Engineer: The target is a bacterial phosphoribosyl-ATP pyrophosphatase: MDRKTFEELFAELQQKATGDPATSRTAELVGKGVHAIGKKVVEEAAEVWMAAEYEGADATAEEISQLLYHLQVMMIARGISLDDVYSHL

The starting binder is a nanobody: DVQLVESGGGLVQAGGSLRLSCAASGFTSSALADYWGRQAPGKGREWVSGIHVVFGTTAYAKSVKGRFTISRDNAKNTLYLQMNNLKPEDTALYYCARLEITPYGLAYWGQGTQVTVSS

In silico complex, binder last:
Amino acid sequence: MDRKTFEELFAELQQKATGDPATSRTAELVGKGVHAIGKKVVEEAAEVWMAAEYEGADATAEEISQLLYHLQVMMIARGISLDDVYSHL
Amino acid sequence: DVQLVESGGGLVQAGGSLRLSCAASGFTSSALADYWGRQAPGKGREWVSGIHVVFGTTAYAKSVKGRFTISRDNAKNTLYLQMNNLKPEDTALYYCARLEITPYGLAYWGQGTQVTVSS
Repeated sequence: MDRKTFEELFAELQQKATGDPATSRTAELVGKGVHAIGKKVVEEAAEVWMAAEYEGADATAEEISQLLYHLQVMMIARGISLDDVYSHL
Repeated sequence: DVQLVESGGGLVQAGGSLRLSCAASGFTSSALADYWGRQAPGKGREWVSGIHVVFGTTAYAKSVKGRFTISRDNAKNTLYLQMNNLKPEDTALYYCARLEITPYGLAYWGQGTQVTVSS
């Protein structure tokens, strides 16, 4: 099973976001705008918290992966690169 | 006032080339992505190509990949579609669209320019 790094995911999502919104969920979500993406980010952050308190490590990791995905969608929707984010770390 | 104005359409023989332009004016927000679509007579709209303004990534419908090239001139706020090796099935009204960076996802569409490819 191939694993995808955060950097590889971003490159993939940059490409998907440029594609056809009718066939790409990422392109569709980017097209809905910052407000819709922001609600998904908050939802996934809440799921991470609930999984950590009430489920287990595997469920928590899954919700973390969903949060990371939506954070990258937000970056694309605002034209924010990985380097832009890394410069603040 | 917000405008997207396409130009460069026309009649061309199969195998020929055309370059479409889309001039954008009146926008107050930054562009996120631009698209080309087309609509053949009696058919629904078909997405053709897209470009992300900041990252420069491009994508193409399978039917045009390798023949069409999307590009932007950021200084002129103008989108282009270079169409090579045109086929009769490329005959359509070609329109551009712009997605702006906004809270609620606001897309704008042009009126279109006709491309007719004769055999």

With residues numbered sequentially along each chain, where do they meet?

Analyst: The nanobody's CDR2 lies against target Phe10, Gln14, Gln15, Thr18 and the stretch around Gly79. CDR1 touches target Ala77, CDR3 reaches Gly31, Val34, His35 and Arg78, and framework Trp47 rests on the target's Gly19 and Asp20. All structures and binding effects here are computed predictions, not measurements.

Engineer: Binder Val54 touches target Gly79, and binder Ile101 touches target Arg78. How do Val54 to Thr and Ile101 to Gly together affect the favourability of binding?

Analyst: It is predicted to fall sharply. The candidate has no reliable placement on the target. Both edits reduce nonpolar surface, but their effects can't be separated here.

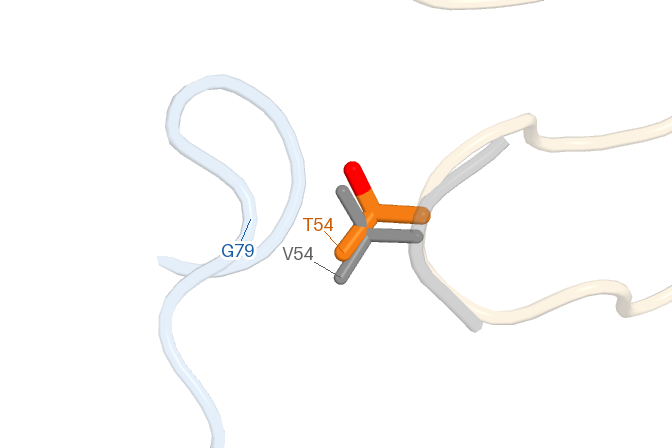
Binder Val54 to Thr beside target Gly79, with the old side chain gray, the new one orange and target residues blue. Each close-up shows one of several predicted models, with close polar atoms joined by dashes; only those that persist from model to model count as bonds in the text.

Engineer: Is Ile101 to Gly beneficial alone, removing the side chain that meets target Arg78?

Analyst: No, it is predicted to be very detrimental, and the binding position is again uncertain. Lost packing or a floppier CDR3 could be responsible.

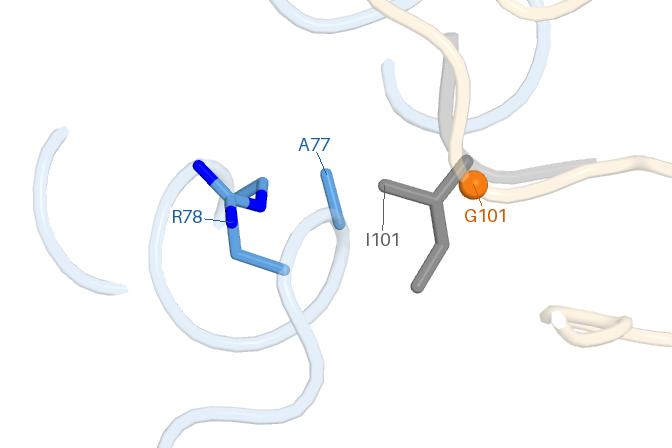
Binder Ile101 to Gly near target Ala77 and Arg78.

Engineer: In CDR1, Leu32 rests against target Ala77. What's the likely effect of Leu32 to Gly?

Analyst: Likely a large loss in binding, with no dependable bound arrangement. Leucine probably supplies a hydrophobic contact that glycine cannot.

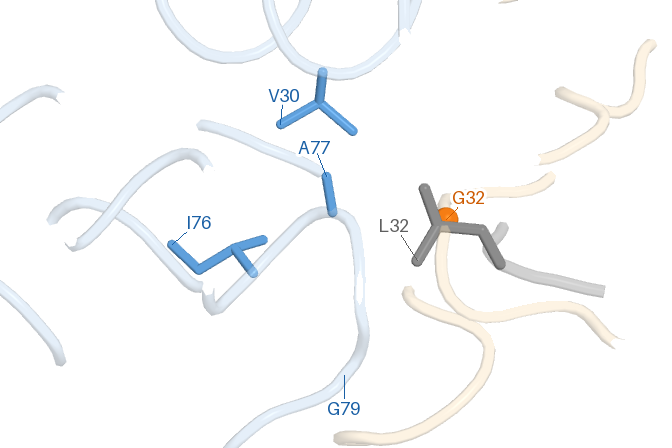
Binder Leu32 to Gly near target Val30, Ile76, Ala77 and Gly79.

Engineer: Ser29, also in CDR1, has no lasting target contact. What does Ser29 to Phe do to binding?

Analyst: Predicted binding is essentially unaffected. The ring finds no steady partner either, which probably explains it. The starting design remains the best design so far.

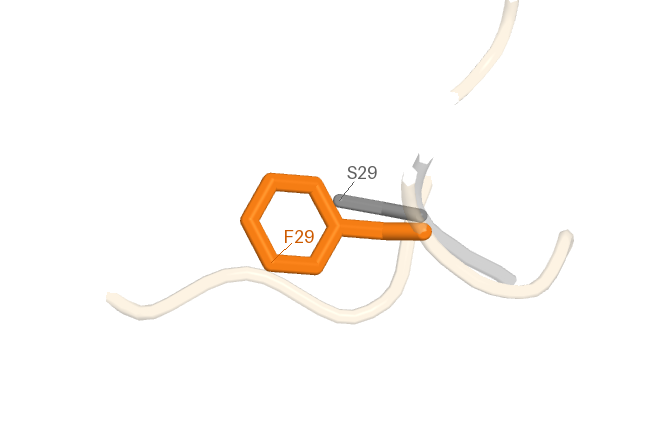
Binder Ser29 to Phe, with no target residue near enough to draw.

Engineer: In CDR3, Ile101 meets target Arg78, and Thr102 hydrogen-bonds to target Val34, backbone to backbone. Do Ile101 to Leu and Thr102 to His help engagement?

Analyst: No, the pair is computed to be detrimental, and its contacts can't be trusted. Both edits remove branching next to the backbone, which might alter the loop's shape.

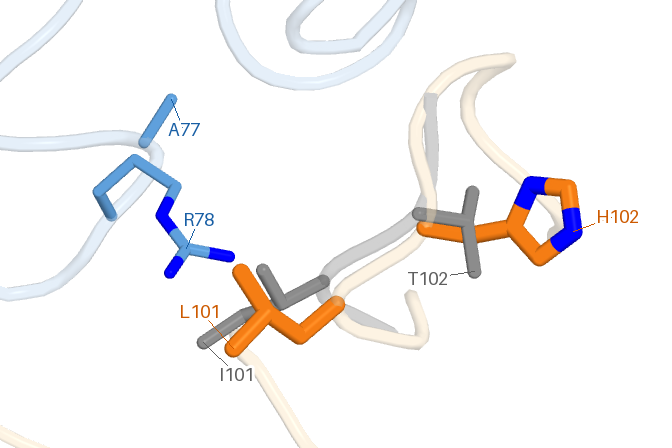
Binder Ile101 to Leu and Thr102 to His, with target Ala77 and Arg78.

Engineer: What should I expect from just Thr102 to Ile, at that backbone bond to target Val34?

Analyst: Likely a large loss, with no convincing fit. Isoleucine keeps both the backbone groups and the branching, so the old contact doesn't explain this. Threonine's hydroxyl may help organise the loop.

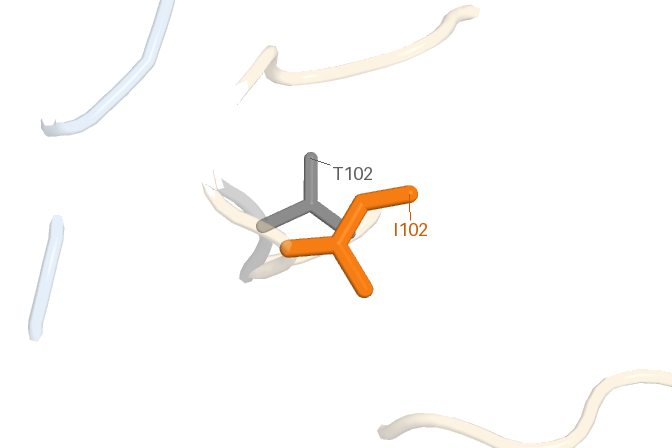
Binder Thr102 to Ile, with no target residue near enough to draw.

Engineer: How does binding respond to Ile101 to Asp, where the binder touches target Arg78?

Analyst: Its predicted favourability drops steeply, and no clear complex emerges. Aspartate could in principle pair with arginine, but a nearby opposite charge doesn't guarantee the geometry needed to repay shedding water.

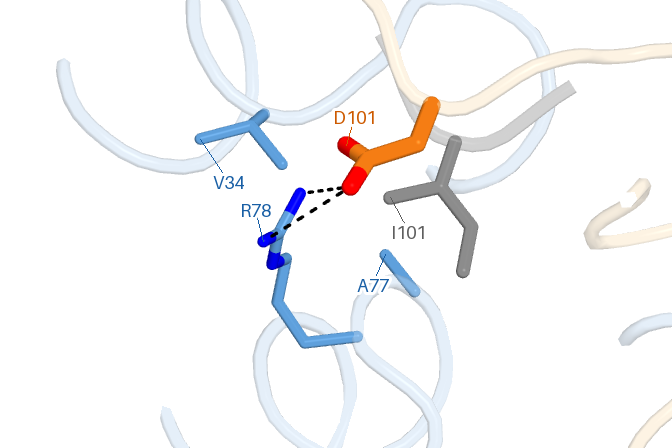
Binder Ile101 to Asp near target Val34, Ala77 and Arg78.

Engineer: Can Val54 to Thr with Ile101 to Asn be regarded as beneficial, at the contacts with target Gly79 and Arg78 respectively?

Analyst: No, it is predicted to be detrimental, leaving the nanobody's placement unresolved. Polar groups may be poor substitutes at these packing contacts, though neither edit is isolated.

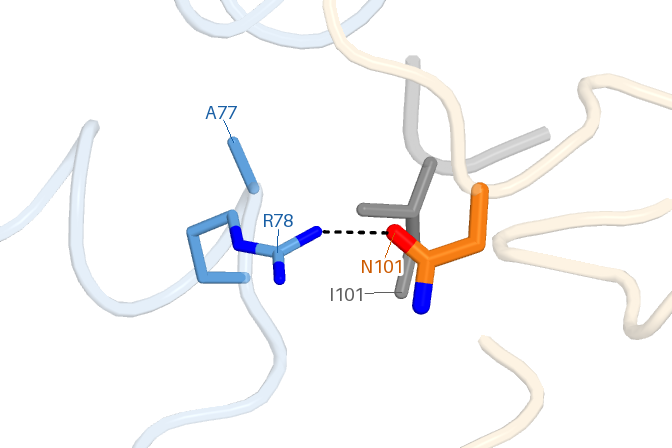
Binder Ile101 to Asn near target Ala77 and Arg78.

Engineer: Binder Tyr104 lies against target His35. What's the likely effect of Tyr104 to Gln, along with Ile101 to Glu at the contact with target Arg78?

Analyst: Likely a large loss, without a trustworthy structure. Losing the aromatic ring, introducing the acid, or both may be to blame. The starting design still stands.

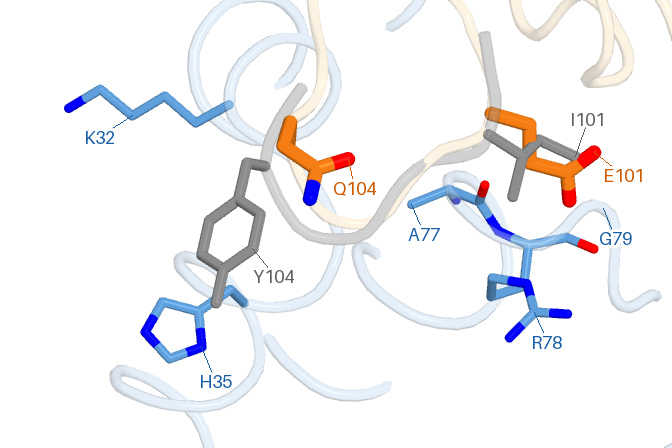
Binder Ile101 to Glu and Tyr104 to Gln, with target Lys32, His35 and Arg78 among the residues drawn.

Engineer: Ala33 in CDR1 makes no steady contact. How is binding affected by Ala33 to Ile plus Ile101 to Gly, which removes the side chain on target Arg78?

Analyst: Its predicted favourability goes up, and this becomes the best design so far, with both edits carried forward. Ile33 grazes target Ala17, Thr18 and Val30, while Gly101 has no persistent contact. Since the glycine alone does badly, Ile33 makes the difference in this background, perhaps by filling a small gap. Such light contacts don't fully explain the reversal.

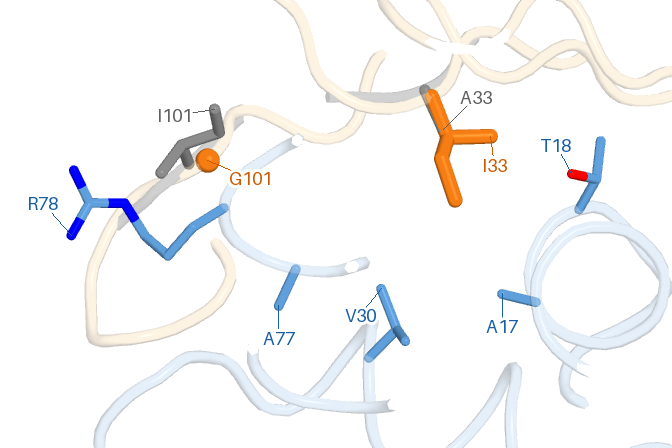
Binder Ala33 to Ile and Ile101 to Gly, with target Ala17, Thr18, Val30, Ala77 and Arg78.

Engineer: Binder Leu32 sits on target Ala77, and binder Ala59 on target Thr18. Are Leu32 to Phe and Ala59 to Leu beneficial together?

Analyst: No, they are modelled as detrimental. Phe32 loses steady contact, and Leu59 only brushes target Gln15, Thr18 and Gly19. Binder Ala31 and Ile33 gain packing against target Arg78 and Ala17 respectively, and binder Gly105 gains a backbone bond to target Lys32. But binder Thr57 loses its hydrogen bond to target Thr18, and binder Leu99 comes off target Val30. The added bulk seems to shift the interface, and neither edit is kept.

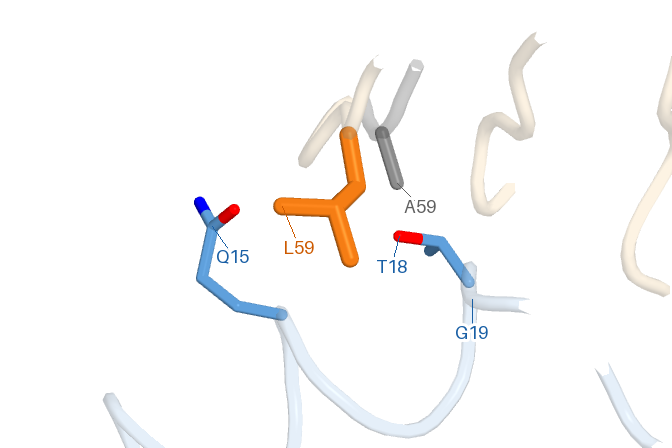
Binder Ala59 to Leu near target Gln15, Thr18 and Gly19.

Engineer: Thr57 in CDR2 lies against target Gln14, hydrogen-bonding to its backbone and to target Thr18. What's the likely effect of Thr57 to Val?

Analyst: Likely a gain in binding, so Val57 joins the best design so far. It gives up the hydrogen bonds and nestles against target Gln14 and Gln15. Valine has nearly threonine's shape, with a methyl replacing the hydroxyl, so those bonds may not have repaid the cost of burying a polar group.

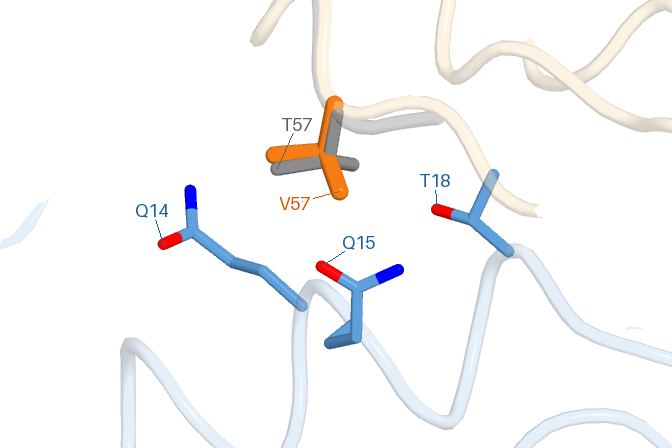
Binder Thr57 to Val near target Gln14, Gln15 and Thr18.

Engineer: Phe55 in CDR2 sits among target Phe10, Gln14, Ile76, Gly79, Ile80 and Ser81. How does Phe55 to Glu affect the favourability of binding?

Analyst: It goes far down in the prediction, and no credible docking remains. The ring probably anchors the binder in a largely nonpolar pocket, where a carboxylate would be costly to bury.

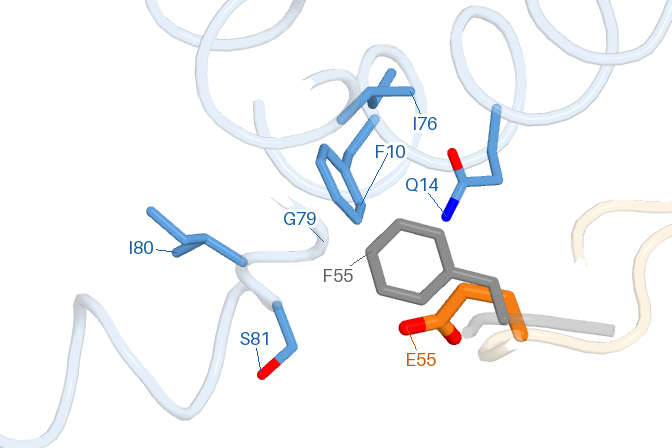
Binder Phe55 to Glu among target Phe10, Gln14, Ile76, Gly79, Ile80 and Ser81.

Engineer: Binder Ile33 lightly touches target Ala17, Thr18 and Val30. Does Ile33 to Trp benefit engagement?

Analyst: No, it is predicted to be strongly detrimental, with no settled position on the target. Light contact needn't mean much spare room, and the indole is probably too large.

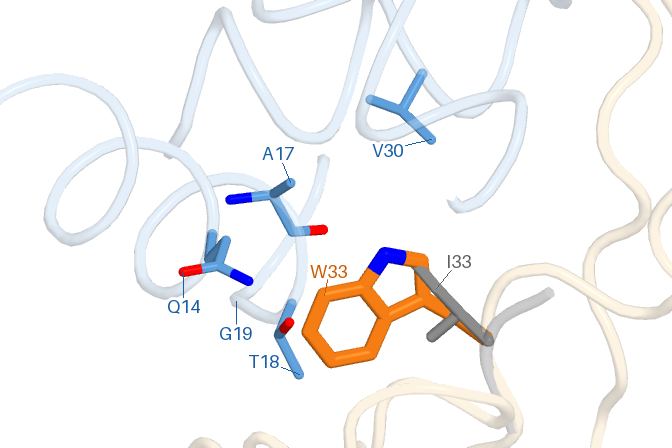
Binder Ile33 to Trp, overlaid on the earlier design's pose, with target Gln14, Ala17, Thr18, Gly19 and Val30.

Engineer: Gly50 in CDR2 just reaches target Thr18, and Pro103 in CDR3 makes backbone hydrogen bonds with target Val34 and His35. What's likely from Gly50 to Ser with Pro103 to Met?

Analyst: Likely no real change, so neither is carried forward. Ser50 contacts target Thr18 and hydrogen-bonds to its backbone, while Met103 keeps the backbone bonds and adds packing against the same partners. Binder Val57 also reaches target Thr18, and binder Thr102 regains a backbone bond to target Val34. Burying a hydroxyl and losing proline's rigidity may offset these additions.

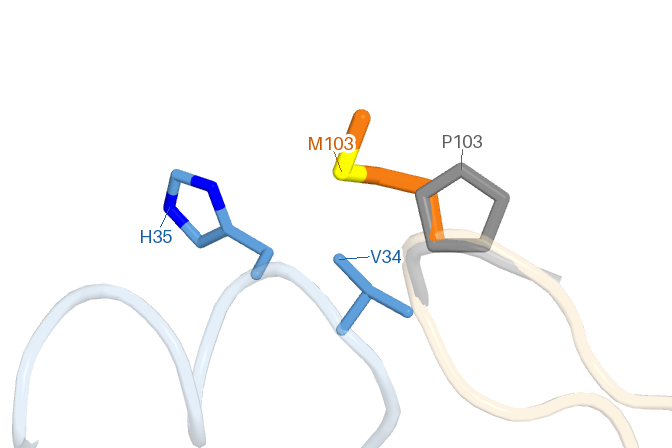
Binder Pro103 to Met beside target Val34 and His35.

Engineer: How do Ile33 to Arg and Tyr104 to Ile affect binding? The first position skims target Ala17, Thr18 and Val30, and the second leans on target His35.

Analyst: Computed favourability falls greatly, and the new contacts are undetermined. A long, charged side chain may not suit that small patch, and losing the tyrosine ring may also cost something.

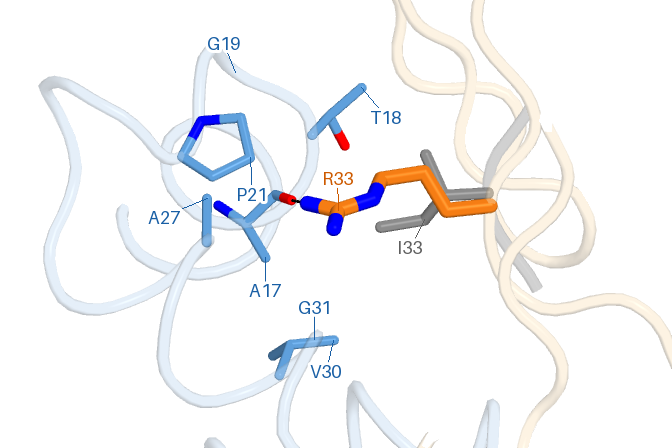
Binder Ile33 to Arg, with target Ala17, Thr18, Pro21 and Val30 among the residues drawn.

Engineer: Ala107 in CDR3 has no stable target contact. Can Ala107 to Leu be regarded as beneficial?

Analyst: Yes, it is predicted to be beneficial, and it is kept. Leu107 has no stable target contact either, but binder Gly101 and Gly105 gain backbone-to-backbone hydrogen bonds with target Val34 and Lys32 respectively. The leucine may support a CDR3 shape that lines up with the target's backbone.

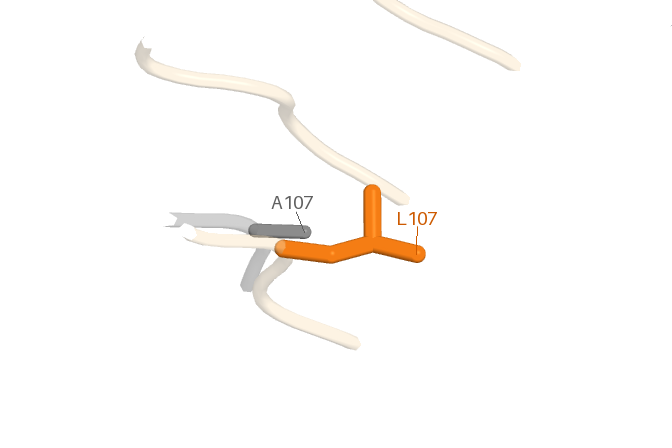
Binder Ala107 to Leu, with no target residue near enough to draw.

Engineer: Which design is best overall?

Analyst: The one carrying Ala33 to Ile, Thr57 to Val, Ile101 to Gly and Ala107 to Leu, predicted to bind far better than the start: DVQLVESGGGLVQAGGSLRLSCAASGFTSSALIDYWGRQAPGKGREWVSGIHVVFGVTAYAKSVKGRFTISRDNAKNTLYLQMNNLKPEDTALYYCARLEGTPYGLLYWGQGTQVTVSS

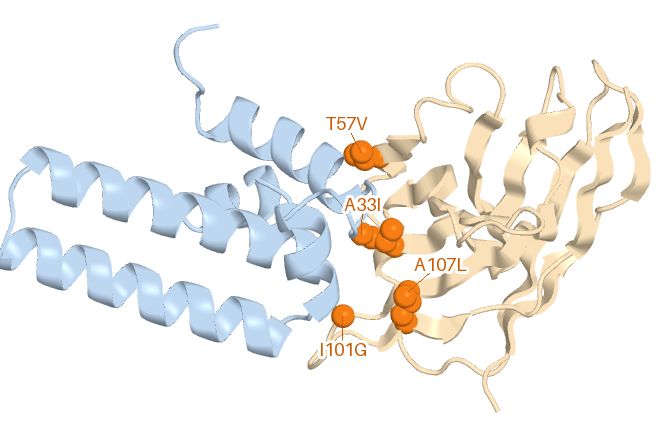
The whole final complex, with the target pale blue, the binder pale orange and side chains that differ from the start as orange spheres.

Engineer: What does this target want from a binder?

Analyst: The predictions favour an aromatic anchor at binder position 55, against target Phe10, Ile76 and Ile80. Around it they favour moderately sized aliphatic side chains: Leu32 on target Ala77, Ile33 near target Ala17, and Val57 on target Gln14 and Gln15. In CDR3 they favour backbone pairing with target Lys32, Val34 and His35, apparently helped by binder Leu107. Binder Thr102 is worth keeping, while Gly101 succeeds only alongside Ile33. Binder Val54 and Tyr104 also stay, though neither is edited alone.

They argue against charge at binder position 55, glycine at 32, tryptophan and possibly arginine at 33, and acids at 101 in the starting background. Extra contacts alone don't ensure better predicted binding.